# Swapping residues on a nanobody against a Bacteroidota transcriptional regulator

The target was the C-terminal region of a transcriptional regulatory protein from Bacteroidota. Its site was a stretch of helix and the loop after it, with a neighboring strand and loops at the edge.

Target sequence: MQAIARRKFGLREDTVSIGGFVVHLGKRLVTCGEQEIPLSRKEFDMLSYLLMHRNRPLSRIQLYEHVWGDFASEESDSNHIDVHIKNIRKKLGEFADVSWLETVRGIGYKIRAAT

Starting nanobody: QVQLVESGGGLVQAGDSLRLSCAASGRTSSSSYMGWFRQALGKEREFVAVITLSDGIEYYTDSVKGRFTISRDNAKNTVYLQMNSLKPEDTAVYYCARRRPGAVGRVSDESNYAYWGQGTQVTVSS

Structure prediction before any mutation:
């Protein structure tokens, strides 16, 4: 699992910049300037998965199955996604705009990034 | 080109409630932050509360958590500060502020705010 995830992200830069933040994939850490912004393991995994698929909407089911490693079976599983997105927005939004983490109505969530 | 107009200040007794309003005019951005700072006589201006206009996320200074609630009405370009259980130490001039687009730094850092209202006095007597 760890080796597979590292190979996927190892084909890219060790860090990814988005909206005033730097996401350190190896360290599993987000920074804004010199400020370190702690995320939970699932919050970081969700952010990383969205970044891997930037500019493409991911459904709540896709996010759940990737981050929890299990099939989504009920609406309450989808509500975990909304809570985690809210927490990510709150933690990062203390330091800079997070409008690039978009809700795509009727579909799910997307990271908007310049191409 | 953003102008902010506060209303709702006044004189109240400890334990009372008061609601402040701040209407923004001019072109606005959905990626901005809008909220309130306050300045008591002889003190530095301090952060009170701010809300993100894009997704409604609220931030508060510790001394007002549980007593003050910030909210927004994007259709009216207005934010509100509901102040409950007011205390004499809440006495201050309350300034509406709007964050500079693209600012990076803590929401409590007033240097990230480019637009300010003239202020509205809130006085809480014991």
């Amino acid at each position: 699992m760890q080796a597979i995830a590292r190979r996927k992200f190892g084909l890219r830069e060790d860090t990814v910049s988005i909206g005033g933040f730097v996401v350190h994939l190896g360290k599993r850490l987000v920074t804004c300037g010199e400020q370190e912004i702690p995320l939970s393991r699932k919050e970081f995994d969700m952010l990383s998965y969205l970044l891997m698929h930037r500019n493409r909407p991911l459904s709540r089911i896709q996010l759940y199955e990737h981050v929890w490693g299990d099939f989504a079976s009920e609406e309450s599983d989808s509500n975990h996604i909304d809570v985690h997105i809210k927490n990510i927005r709150k933690k990062l939004g203390e330091f800079a705009d997070v409008s690039w983490l978009e809700t795509v109505r009727g579909i799910g969530y997307k990271i908007r990034a310049a191409t | 080109q953003v102008q902010l107009v506060e209303s709702g200040g006044g004189l109240v007794q400890a334990g009372d409630s008061l609601r402040l309003s701040c209407a923004a005019s001019g072109r606005t951005s959905s990626s901005s932050y809008m909220g309130w700072f306050r300045q008591a006589l002889g003190k530095e201006r301090e952060f009170v509360a701010v809300i993100t206009l894009s997704d409604g996320i609220e931030y508060y200074t510790d001394s007002v958590k549980g007593r003050f609630t910030i909210s927004r009405d994007n259709a009216k370009n207005t934010v509100y500060l509901q102040m409950n259980s007011l205390k004499p130490e809440d006495t201050a001039v309350y300034y509406c502020a709007r964050r500079r687009p693209g600012a990076v730094g803590r929401v409590s850092d007033e240097s990230n705010y480019a637009y300010w209202g003239q202020g509205t006095q809130v006085t809480v007597s014991s």

Numbering runs sequentially along each chain, not by an antibody scheme. All structures and binding effects were computed, not measured. Each mutant was made from the best design so far, the incumbent, and compared with it. Swaps were always in the binder.

## G to Y at position 105

The binder's G105, in CDR3, made a backbone-to-backbone hydrogen bond with target F95. In terms of predicted binding, tyrosine was a large step backward. No reliable complex emerged, perhaps because the ring had no room where the backbones met.

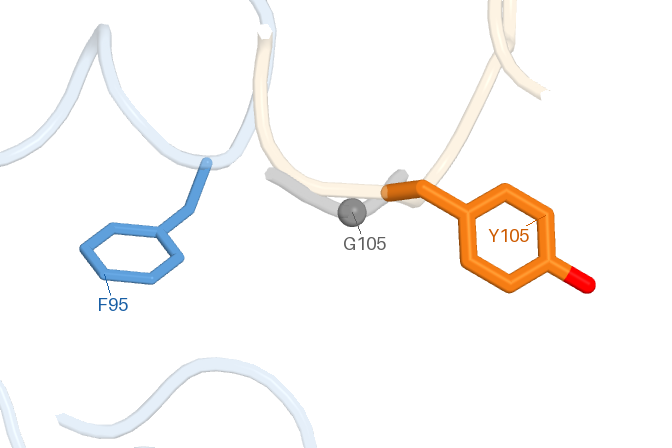
G to Y at position 105, overlaid on the incumbent's pose near target F95, with the old side chain gray, the new one orange and target residues blue. The close-ups each come from a single predicted structure, whose polar contacts are dashed; a bond that most other predictions lack is treated as absent in the text.

## Y to P at position 59 and G to F at position 105

The binder's Y59, in CDR2, lay against target K90, G93 and E94 and hydrogen-bonded to their backbones, while G105 bonded to target F95. With both swaps in place, predicted binding was far weaker. The mutant found no dependable placement, and either change could have been responsible.

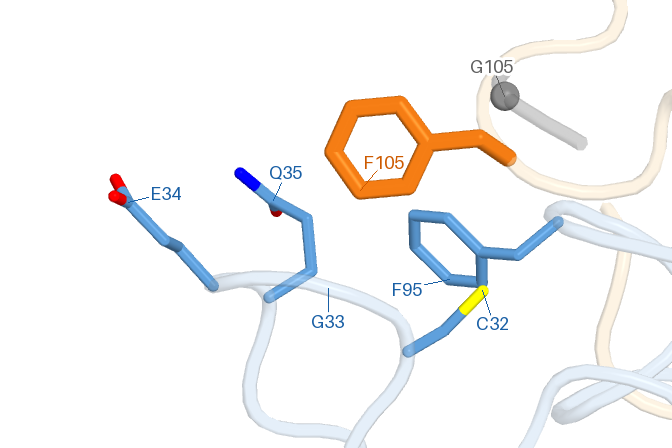
G to F at position 105, overlaid on the incumbent's pose near target C32, Q35 and F95.

## S to R at position 31 and Y to E at position 59

The binder's S31, in CDR1, only grazed target D97 and S99, whereas Y59 rested on the helix. Severe impairment of predicted binding followed these swaps, and the pose became uncertain. Losing the well-connected tyrosine seemed the likelier cause, but it was not isolated.

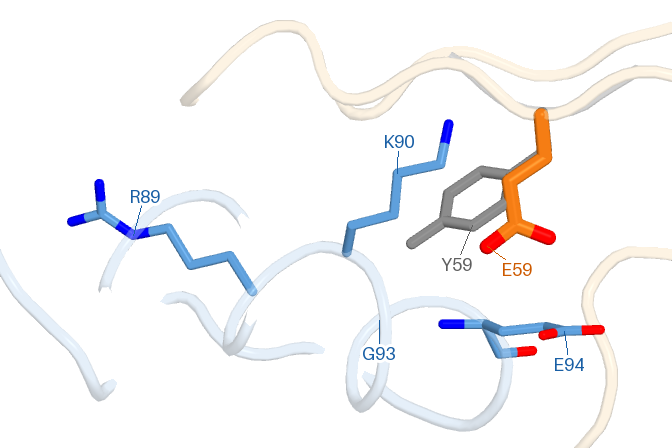
Y to E at position 59, overlaid on the incumbent's pose near target K90, G93 and E94.

## R to Q at position 99 and G to V at position 105

In the binder, R99 and G105 both hydrogen-bonded to the backbone of target F95. Given these swaps, predicted binding dropped sharply, leaving no credible pose. The shorter glutamine may have fallen short, or the branched valine may have crowded the loop.

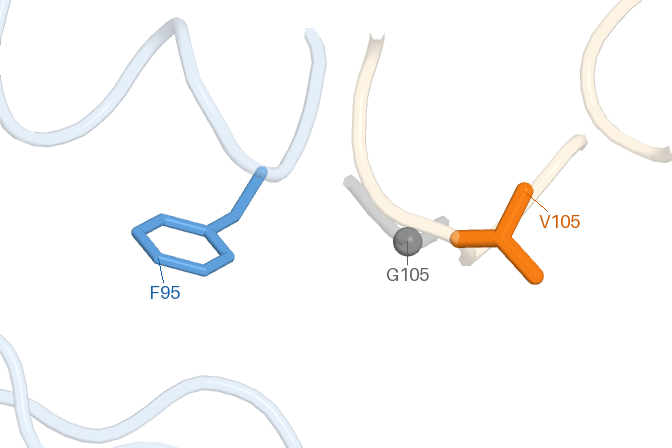
G to V at position 105, overlaid on the incumbent's pose near target F95.

## Y to K at position 59

This time the binder's Y59, lying across target K90, G93 and E94, was changed alone. Owing to the swap, the modelled complex weakened greatly and had no settled arrangement. Lysine could in principle pair with E94, but a flexible chain probably could not replace a flat ring and its hydroxyl.

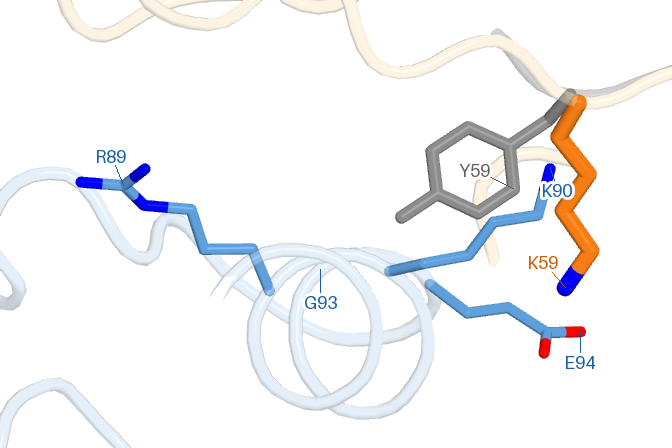
Y to K at position 59, overlaid on the incumbent's pose near target K90, G93 and E94.

## R to M at position 106

The binder's R106 formed a salt bridge with target E94, hydrogen-bonded to Q35 and leaned on F95. For predicted binding, methionine was a step backward. It packed against E94 and F95 but made neither polar contact, suggesting that packing alone was not enough.

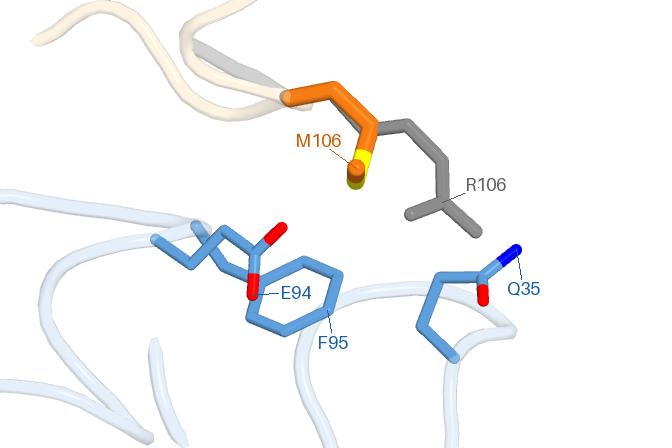
R to M at position 106, beside target Q35, E94 and F95.

## D to E at position 55

The binder's D55, in CDR2, only brushed target R89 and V98. With glutamate in place, predicted binding was stronger, and this mutant became the incumbent. E55 packed against target V98 and hydrogen-bonded to the backbone of S99. One extra methylene apparently supplied the reach, outweighing the approach to the similarly charged target D97.

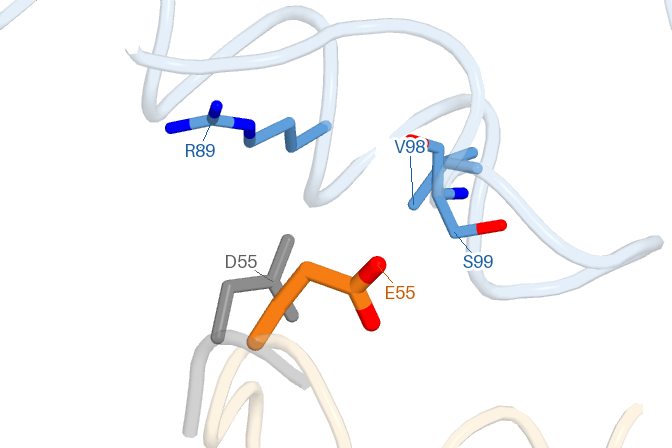
D to E at position 55, beside target R89, V98 and S99.

## Y to D at position 59

In the new incumbent, Y59 still covered target K90, G93 and E94 and bonded to the backbones of K90 and E94. Aspartate brought a major impairment in computed binding, with no trustworthy pose. It was probably too short to cover the helix, and E94 may have repelled it.

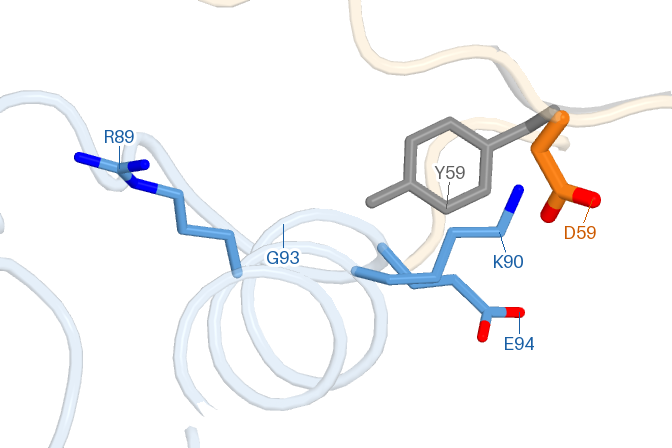
Y to D at position 59, overlaid on the incumbent's pose near target K90, G93 and E94.

## I to L at position 57 and A to S at position 103

The binder's I57 rested against target R89 and K90, and its A103 skimmed target F95 and A96. Given these swaps, predicted binding rose, and both joined E55 in the incumbent. L57 and S103 touched the same residues as their predecessors, so the contacts did not explain the gain, and neither swap could be credited alone.

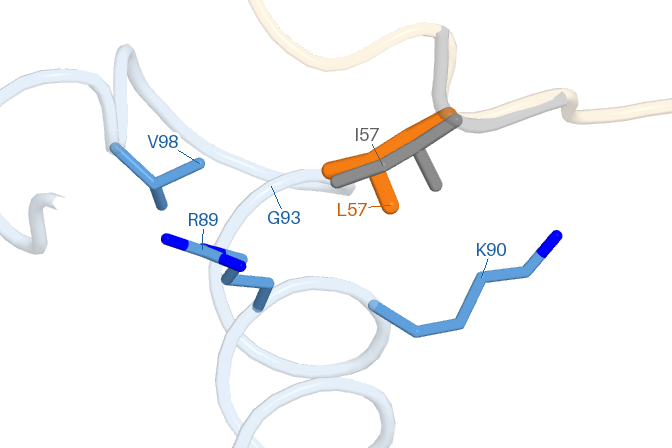
I to L at position 57, beside target R89, K90, G93 and V98.

## Y to S at position 59

The binder's Y59 gave the target helix both a ring and a hydroxyl. Owing to the swap to serine, the predicted complex weakened drastically and could not be placed with confidence. A hydroxyl without the ring's reach and surface was apparently insufficient.

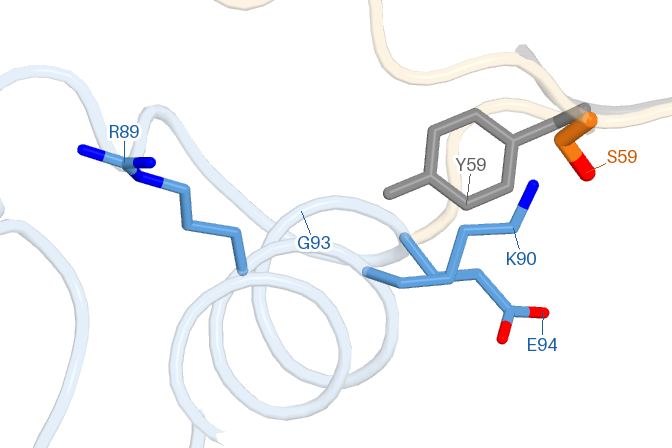
Y to S at position 59, overlaid on the incumbent's pose near target K90, G93 and E94.

## S to G at position 31

The binder's S31 made glancing contact with target D97 and S99. In terms of predicted binding, glycine was neither a gain nor a loss, so the incumbent stayed. G31 grazed only D97, while binder Y33 gained a hydrogen bond to the D97 backbone and binder V104 met target A96. The serine side chain seemed to contribute little.

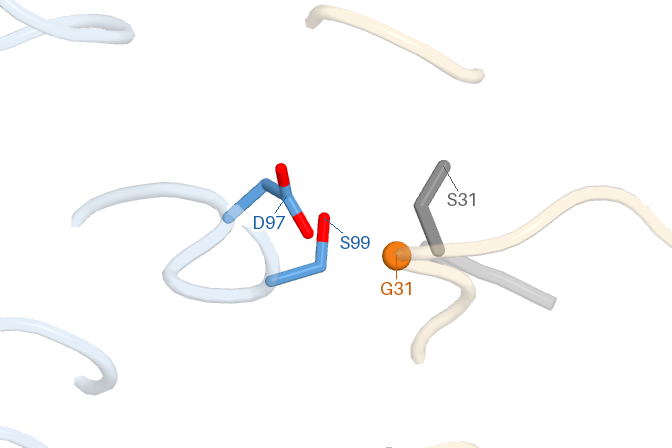
S to G at position 31, beside target D97 and S99.

## L to F at position 57

The binder's L57 lay against target R89 and K90. With phenylalanine in place, predicted binding was weaker. F57 kept both contacts and added target K86, and binder V104 reached target G20 and A96. However, binder E55 lost its hold on target V98 and S99, and binder E58 lost its backbone hydrogen bond to K90. The larger ring may have displaced CDR2, costing more than it added.

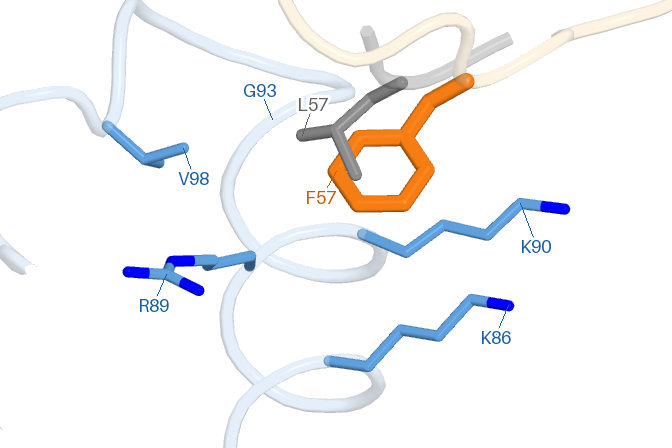
L to F at position 57, beside target K86, R89, K90 and V98.

## G to S at position 105

The binder's G105, backbone-bonded to target F95, was changed to serine. Predicted binding was impaired. The hydrogen bond survived, so the contacts did not account for the loss. Together with the bulkier swaps here, this suggested a tight space or a backbone shape that suited glycine best.

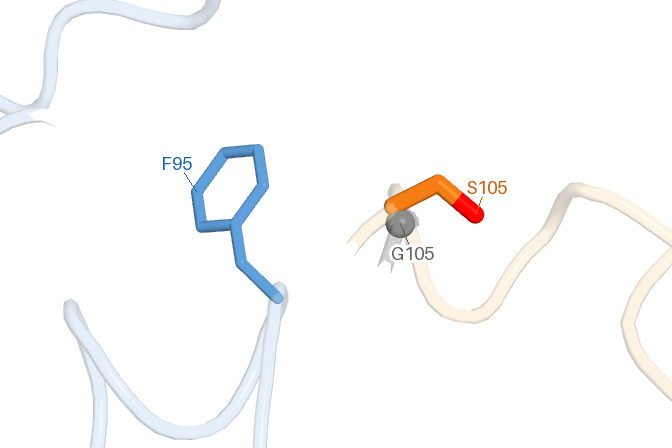
G to S at position 105, beside target F95.

## R to M at position 99 and R to L at position 106

The binder's R99 bonded to the backbone of target F95, and its R106 paired with E94 and lay against F95. Given these swaps, predicted binding fell steeply, and no convincing pose remained. Neither new side chain could donate a hydrogen bond or form a salt bridge, a plausible cause, though their shares were unknown.

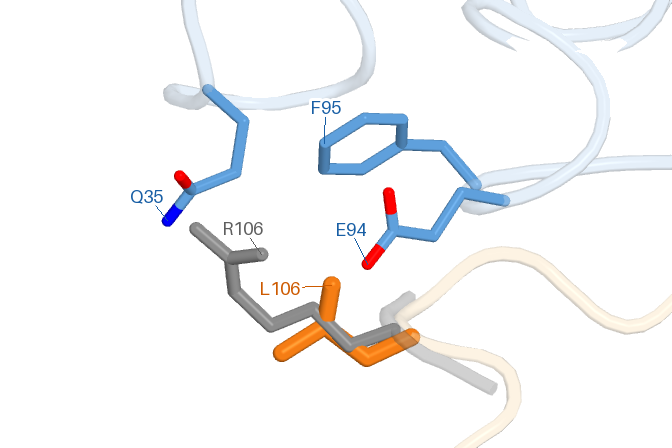
R to L at position 106, beside target Q35, E94 and F95.

## R to Y at position 106 and V to K at position 107

Beside the salt-bridging R106, the binder's V107 packed against target E94 and made a backbone-to-backbone hydrogen bond with it. Owing to these swaps, the modelled complex weakened severely and lost its defined pose. Moving the positive charge one residue along apparently did not compensate for removing the arginine and valine.

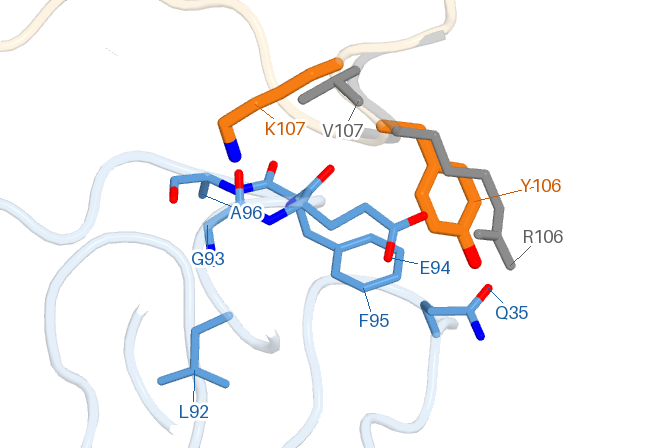
R to Y at position 106 and V to K at position 107, overlaid on the incumbent's pose near target E94 and F95.

## Y to S at position 59 and V to N at position 107

The binder's Y59 and V107 both packed against target E94 and bonded to its backbone. For predicted binding, this pair was a large step backward, with no reliable placement. Serine alone had already done as much, so little could be learned about asparagine.

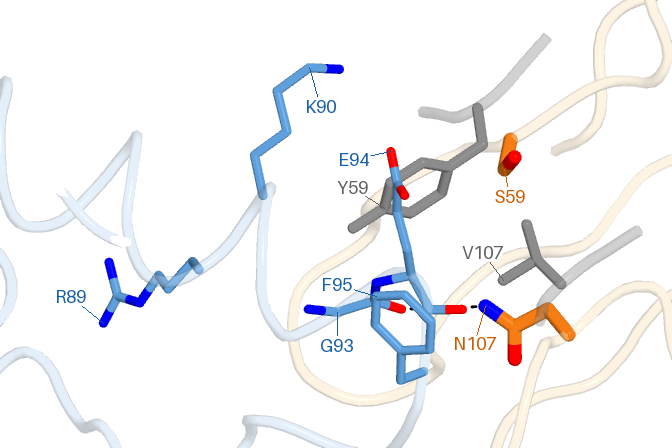
Y to S at position 59 and V to N at position 107, beside target K90, G93, E94 and F95.

## Y to R at position 59

The binder's Y59 spanned target K90, G93 and E94. With arginine in place, predicted binding was far weaker and the pose was unresolved. Even a long side chain with a flat, hydrogen-bonding tip seemed unable to reproduce tyrosine's fit.

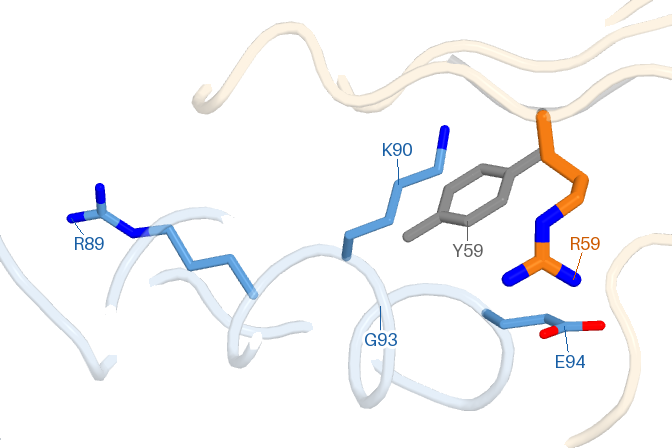
Y to R at position 59, overlaid on the incumbent's pose near target K90, G93 and E94.

## S to G at position 54

The binder's S54, in CDR2, had no lasting contact with the target. The swap to glycine had no net effect on predicted binding, and the incumbent stayed. G54 made no steady contact either, consistent with a position outside the interface.

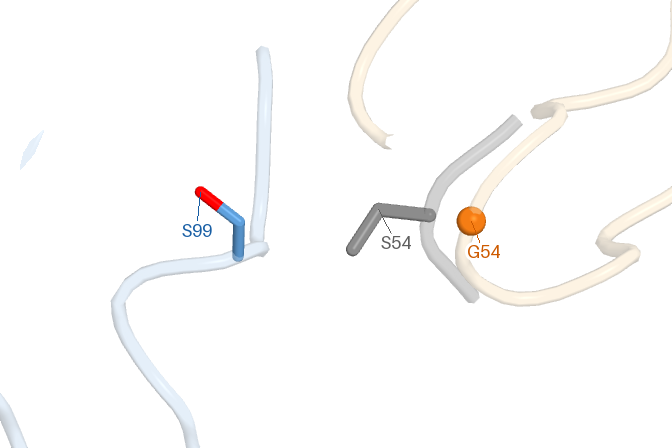
S to G at position 54, near target S99.

## The resulting design and what the target wanted

The best design carried D to E at position 55, I to L at position 57 and A to S at position 103. Its predicted binding was far better than that of the start, and its interface was modelled with confidence.

Final sequence: QVQLVESGGGLVQAGDSLRLSCAASGRTSSSSYMGWFRQALGKEREFVAVITLSEGLEYYTDSVKGRFTISRDNAKNTVYLQMNSLKPEDTAVYYCARRRPGSVGRVSDESNYAYWGQGTQVTVSS

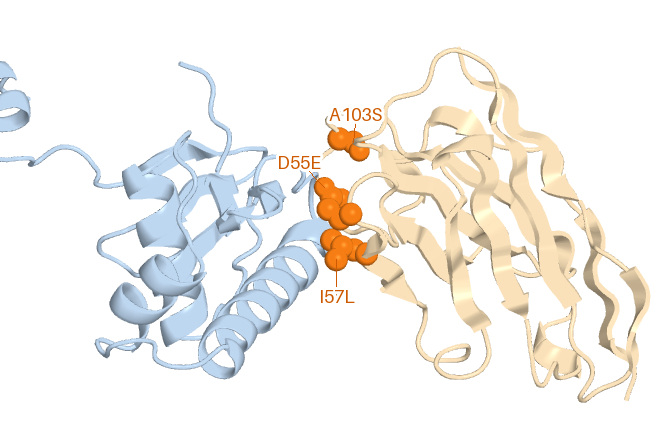
The final complex, with the target pale blue, the binder pale orange and side chains differing from the start as orange spheres.

The predictions favored a binder that gripped the target's exposed backbone around K90 to A96. Tyrosine at position 59 was central, lying over target G93, which has no side chain to obstruct a ring. CDR3 did best with glycine at 105 against target F95 and arginine at 106 for the salt bridge to E94. Binder Y33, E58, R99 and V107 added hydrogen bonds to the target backbone, and V104 touched target C32, though none of these five was changed alone.

At the edge, the predictions favored glutamate at 55, long enough to reach target V98 and S99, and a medium aliphatic side chain at 57, with leucine there tested alongside serine at 103. Positions 31 and 54 tolerated glycine. The changes they argued against were replacing Y59, adding a side chain at 105, removing the charge at 106 and putting a bulky ring at 57.